# Building an antibody interface on ribonuclease VapC22

The target is VapC22 from Rhodobacterales, a member of a family of bacterial ribonuclease toxins. The antibody covers a mixed surface: basic patches lie beside acidic ones, with aromatic and greasy side chains between them. The structures and the binding outcomes described here are all computed, the outcomes being scored at the modelled interface; none is measured.

Target sequence: MSRYLLDTHAWAFLHLDRSRMPVATLQTLEQADEIFISPISAFEIAQKVRIGKWPEAAPLLTRFAELVGRDGTREATLTAEISLHAGVMDWPHRDPFDRILAATAEVLDLTLVTMDRAFATRSGLRTFW

Starting antibody, heavy and light variable domains: VH: QVQLQQSGPELVRPGVSVKISCKGSGYKFTDYAMHWVKQSHAESLEWIGVIIPQNGKTNYNQKFKDKATMTVDISSSTAYLELARLTSEDSAIYYCARFQSKDGDESYWGQGTLVTVSS VL: DIVMTQTPKFLLVSAGDKVTITCKASQSILDDLTWYQQKPGQSPKLLIYYDDKRATGVPDRFTGSGYGTDFTFTISTVQAEDLAVYFCQQEFSRTDTFGGGTKVEIK

Residues are numbered sequentially along each chain. In the starting model, light-chain D31, D51 and D52 form salt bridges with target K53, while light-chain E91 and D96 do so with target R117. Light-chain F92 rests against target F13 and R20. On the heavy chain, D31 and Y32 contact target P92, V50 and H35 contact target R117, and the CDR-H3 residues K102 and D103 lie against target D95. The starting antibody is the first parent sequence.

## Heavy-chain S101W with light-chain L30N

S101, in CDR-H3, makes only slight contact with target H93. L30, in CDR-L1, packs against target W54. This variant changes both, S101->W/L30->N.

The variant's predicted grip on the target is much looser than before, so the parent sequence stays as it was. The model places neither new residue reliably enough to read its contacts. One plausible factor is that polar asparagine is a poorer partner for W54 than leucine, but the two changes cannot be separated.

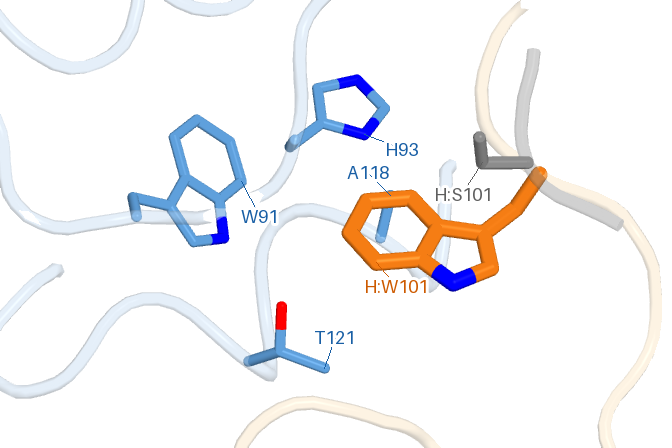
Close-up of heavy-chain S101W laid onto the earlier design's pose, with the old side chain gray, the new one orange and target residues W91, H93, A118 and T121 blue. Dashes in these pictures mark polar contacts in a single prediction; the text follows the consensus of the predictions, so the two can differ.

## Heavy-chain D31R with light-chain S28K

Heavy-chain D31, in CDR-H1, packs against target P92. Light-chain S28, in CDR-L1, uses its backbone to hydrogen-bond target R20. The changes are D31->R/S28->K.

Following D31R/S28K, the modelled binder–target complex shows severely impaired binding, and the parent sequence is kept. Again, the new contacts cannot be read with confidence. Lysine brings positive charge towards the already positive R20, which may contribute; the share owed to D31R is unknown.

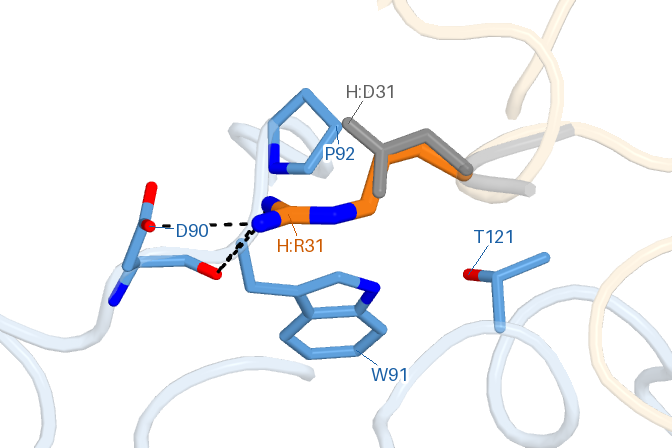
Close-up of heavy-chain D31R with target residues D90, W91, P92 and T121.

## Light-chain S93D

S93, in CDR-L3, lies at the edge of target M115 and R117, making little contact with either. The change is S93->D.

S93D yields a binder that, compared to the parent sequence, is predicted to grip the target more firmly. It becomes the new parent sequence. D93 itself touches M115 and R117 as lightly as serine did. An acidic side chain near basic R117 is a reasonable inference for the gain. Elsewhere, heavy-chain K102 now forms a salt bridge with target D116 and no longer sits close to the like-charged K48.

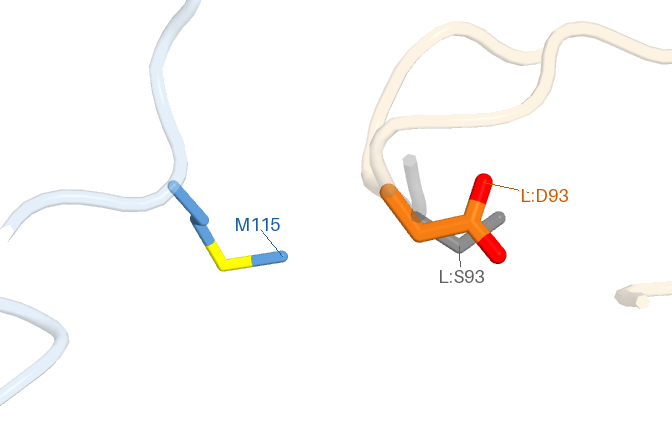
Close-up of light-chain S93D with target residue M115.

## Light-chain D31E

D31, in CDR-L1, packs against target K53 and forms a salt bridge with it. The change, D31->E, keeps the negative charge on a longer side chain.

Introducing D31E into the binder leaves its predicted affinity for the target about the same, and the parent sequence does not change. E31 pairs with target K48 instead of K53. Exchanging one lysine for another probably explains the near-even result. Two contacts also appear elsewhere: heavy-chain K102 forms a salt bridge with target D95, and the light-chain R94 side chain hydrogen-bonds the backbone of T114.

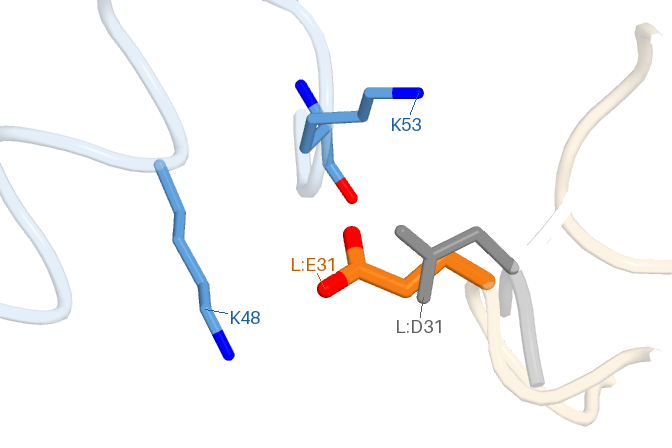
Close-up of light-chain D31E with target residues K48 and K53.

## Heavy-chain I52R with light-chain D93K

I52, in CDR-H2, packs against target A120. Light-chain D93, now part of the parent sequence, lightly touches target M115 and R117. The changes are I52->R/D93->K.

The modelled complex between the target and the I52R/D93K variant binds far less tightly than the parent sequence, which is retained. Neither new side chain has a dependable position. Arginine puts charge where a greasy residue met alanine, and lysine puts positive charge near R117; either could hurt, and the pair does not show which matters more.

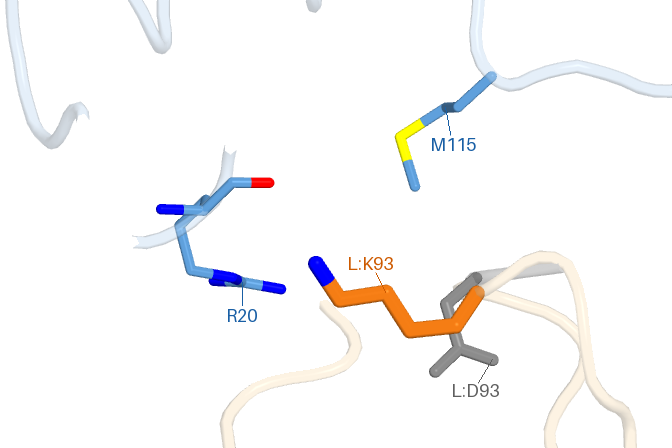
Close-up of light-chain D93K laid onto the earlier design's pose, with target residues R20 and M115.

## Light-chain F92Y

F92, in CDR-L3, packs against target F13, R20 and M115. The change, F92->Y, keeps the ring and adds a hydroxyl.

The F92Y variant's predicted grip on the target is much looser than before, and the parent sequence stands. Tyrosine's contacts are too uncertain to describe. The likely difficulty is the added polar group in a largely greasy contact.

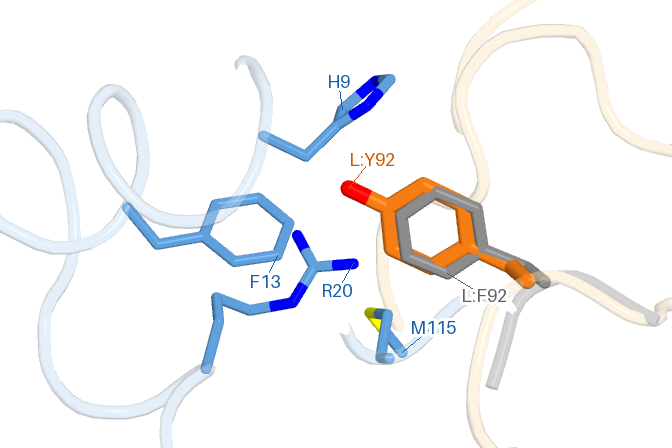
Close-up of light-chain F92Y with target residues H9, F13, R20 and M115.

## Heavy-chain S101Q with light-chain L30I

In the current parent sequence, heavy-chain S101 has no steady contact with the target, while light-chain L30 packs against target W54. The changes are S101->Q/L30->I.

Following S101Q/L30I, the modelled binder–target complex shows greatly improved binding, and the variant becomes the parent sequence. I30 keeps the greasy contact with W54, and Q101 lightly touches P92 and H93. Around them, light-chain S28 hydrogen-bonds target E56, light-chain D31 forms a salt bridge with K48, and the backbone of light-chain G66 hydrogen-bonds K53. Light-chain Y67 loses its hydrogen bonds to K53 and E56. These rearrangements may matter more than the direct contacts, but they do not divide the credit between the two changes.

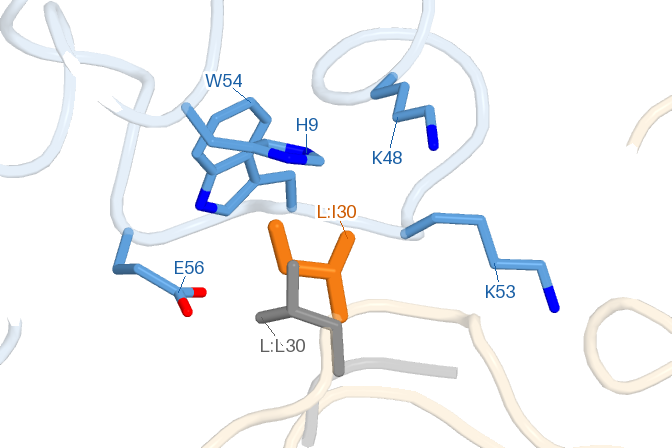
Close-up of light-chain L30I with target residues H9, K48, K53, W54 and E56.

## Heavy-chain K102H with light-chain D96Y

K102, in CDR-H3, packs against target D95 and D98 and forms salt bridges with D98 and D116. Light-chain D96, in CDR-L3, forms a salt bridge with target R117. The changes are K102->H/D96->Y.

K102H/D96Y yields a binder that, compared to the parent sequence, is predicted to grip the target far less firmly, so it is not carried forward. No reliable new contacts emerge. Tyrosine cannot replace D96's negative charge, and histidine is a weaker stand-in for lysine's positive charge; lost charge pairing is the likely reason, with the shares unresolved.

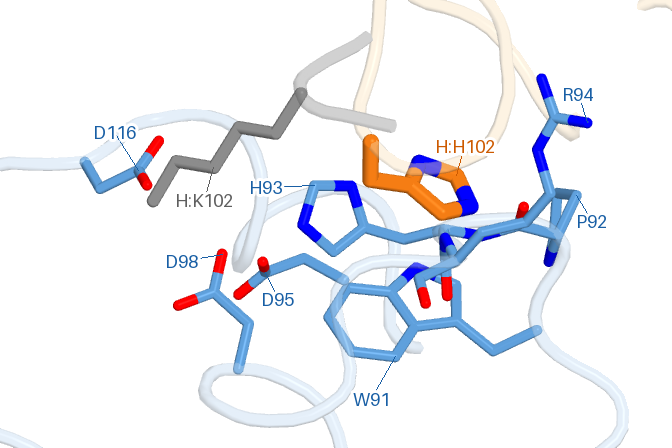
Close-up of heavy-chain K102H laid onto the earlier design's pose, with target residues W91, P92, H93, R94, D95, D98 and D116.

## Light-chain S28D with light-chain R94Y

S28 hydrogen-bonds target R20 through its backbone and also bonds target E56. R94, in CDR-L3, packs against target M115 and W129; its side chain hydrogen-bonds the backbone of T114 and M115, and its own backbone bonds R117. The changes are S28->D/R94->Y.

Introducing S28D/R94Y into the binder sharply lowers its predicted affinity for the target, and the parent sequence remains. The new side chains are not confidently placed. Aspartate would put negative charge near E56, while tyrosine lacks arginine's charge and may not reproduce its several contacts. Which change does more harm is unclear.

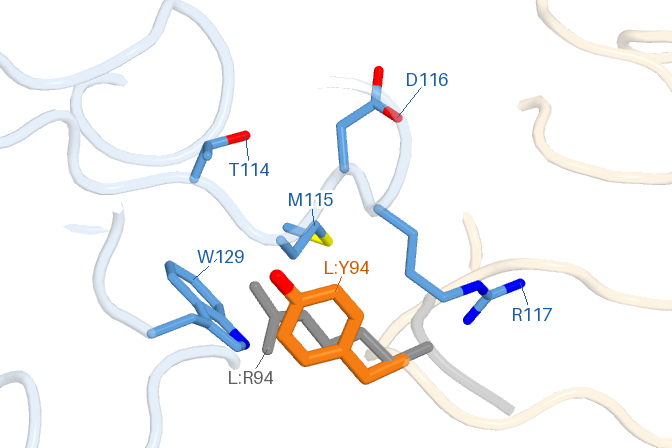
Close-up of light-chain R94Y with target residues T114, M115, D116, R117 and W129.

## Light-chain F92Y in the updated parent

F92 now packs against target H9, F13 and M115. The same F92->Y change is made in this altered setting.

The modelled complex between the target and the F92Y variant binds far less tightly than the parent sequence, which is kept. Here Y92 can be seen against F13 and M115, but its contact with H9 is gone. As before, the added polarity is the probable cost, this time with no second change to confuse the reading.

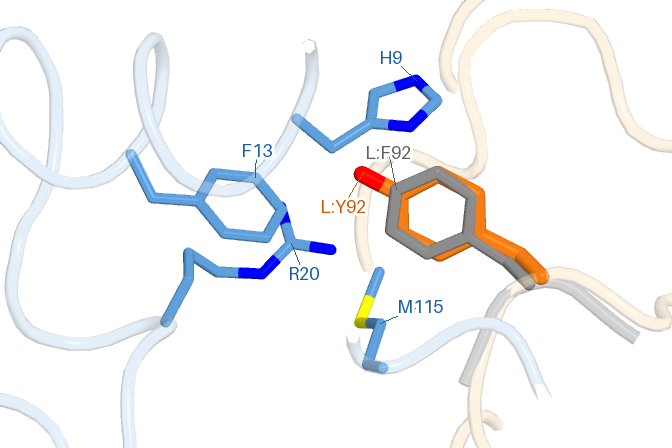
Close-up of light-chain F92Y in the updated parent, with target residues H9, F13, R20 and M115.

## Heavy-chain G104S

G104, in CDR-H3, only grazes target R94. The change, G104->S, adds a small polar side chain.

The G104S variant's predicted grip on the target is about as tight as before, and the parent sequence is unchanged. S104 makes the same slight contact with R94, consistent with a position that contributes little directly.

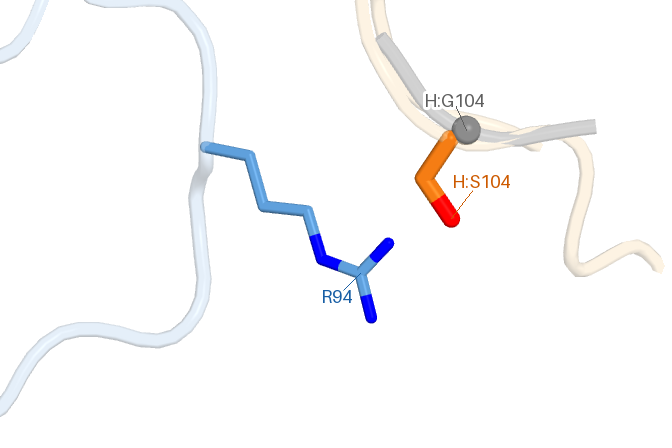
Close-up of heavy-chain G104S with target residue R94.

## Heavy-chain A33L with light-chain E91Q

A33, in CDR-H1, scarcely reaches target T121. Light-chain E91, in CDR-L3, has only a slight contact with target R117 in this parent. The changes are A33->L/E91->Q.

Following A33L/E91Q, the modelled binder–target complex shows improved binding, and the variant becomes the parent sequence. L33 packs against R117 and T121, while Q91 has no steady target contact. Heavy-chain Q101 now packs against H93. Leucine's larger greasy surface is a likely contributor, though the changes were not tested apart.

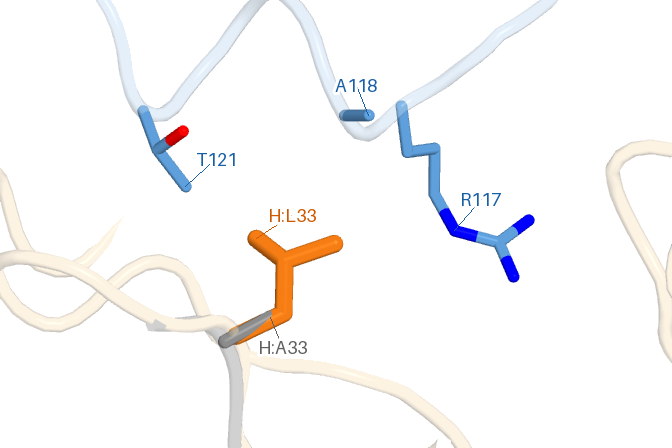
Close-up of heavy-chain A33L with target residues R117, A118 and T121.

## Heavy-chain L33N with heavy-chain D103Y

L33 packs against target R117 and T121. D103, in CDR-H3, packs against target R94 and D95. The changes are L33->N/D103->Y.

L33N/D103Y yields a binder that, compared to the parent sequence, is predicted to grip the target less firmly, so the parent sequence stays. N33 only skims R117 and T121, while Y103 reaches R94, D95 and P96. Heavy-chain E106 gains a salt bridge with R94, but K102 no longer packs against D95. The shorter, polar asparagine may account for some of the loss; the effect of D103Y alone is unknown.

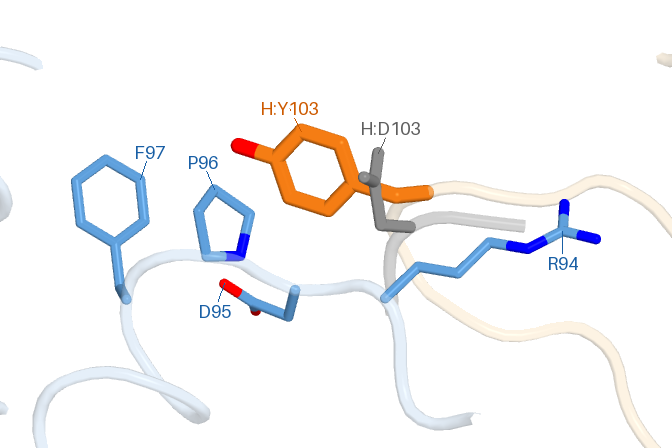
Close-up of heavy-chain D103Y with target residues R94, D95, P96 and F97.

## Heavy-chain D31N with light-chain D31P

Heavy-chain D31 packs against target P92. Light-chain D31 forms a salt bridge with target K48 and packs against K53. The changes are heavy-chain D31->N and light-chain D31->P.

Introducing the two changes into the binder greatly lowers its predicted affinity for the target, and the parent sequence is retained. Heavy-chain N31 still packs against P92. Light-chain P31 touches K48 and K53 but, being uncharged, cannot keep the salt bridge, a likely part of the loss. The backbone hydrogen bond to K53 also passes from light-chain G66 to Y50.

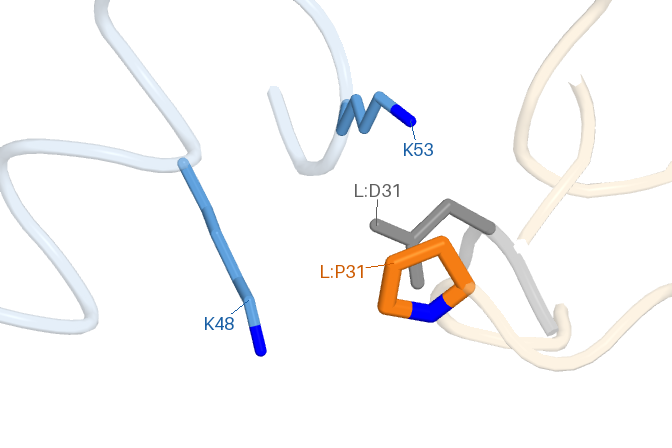
Close-up of light-chain D31P with target residues K48 and K53.

## The final antibody

The best design overall is the A33L/E91Q variant, which also carries S93D, S101Q and L30I. Its predicted binding is far stronger than that of the starting antibody.

Final antibody: VH: QVQLQQSGPELVRPGVSVKISCKGSGYKFTDYLMHWVKQSHAESLEWIGVIIPQNGKTNYNQKFKDKATMTVDISSSTAYLELARLTSEDSAIYYCARFQQKDGDESYWGQGTLVTVSS VL: DIVMTQTPKFLLVSAGDKVTITCKASQSIIDDLTWYQQKPGQSPKLLIYYDDKRATGVPDRFTGSGYGTDFTFTISTVQAEDLAVYFCQQQFDRTDTFGGGTKVEIK

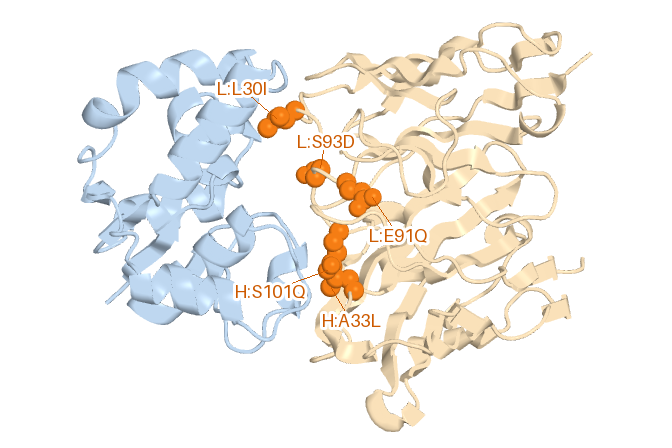
The whole final complex, with the target pale blue, the binder pale orange and the side chains that differ from the start shown as orange spheres.

## What this target wants from a binder

The predictions favor negative charge opposite target K48 and K53. Light-chain D31 serves there, glutamate does about as well, and proline appears in a much weaker pair. Light-chain D51 and D52 also pair with K53, although neither was varied. Near target R117, the predictions favor aspartate at light-chain 93, and the D96 salt bridge looks worth keeping. On the acidic side, heavy-chain K102 suits target D95, D98 and D116.

Greasy contacts need equal care. Light-chain F92 is the clearest case: tyrosine fares far worse in two different parents. Isoleucine at light-chain 30 suits target W54, and leucine at heavy-chain 33 appears to suit R117 and T121, though both arrived with partners. Heavy-chain I52 is best left greasy against A120.

Light-chain R94 has many contacts to lose, and light-chain S28 sits between target R20 and E56, where a charge of either sign is a risk. Heavy-chain Q101 is a promising polar choice near H93, while heavy-chain G104 tolerates serine. The main things to avoid are charge in greasy contacts, like charges brought together, and the loss of established salt bridges. Where changes were tested only in pairs, these remain leanings rather than rules.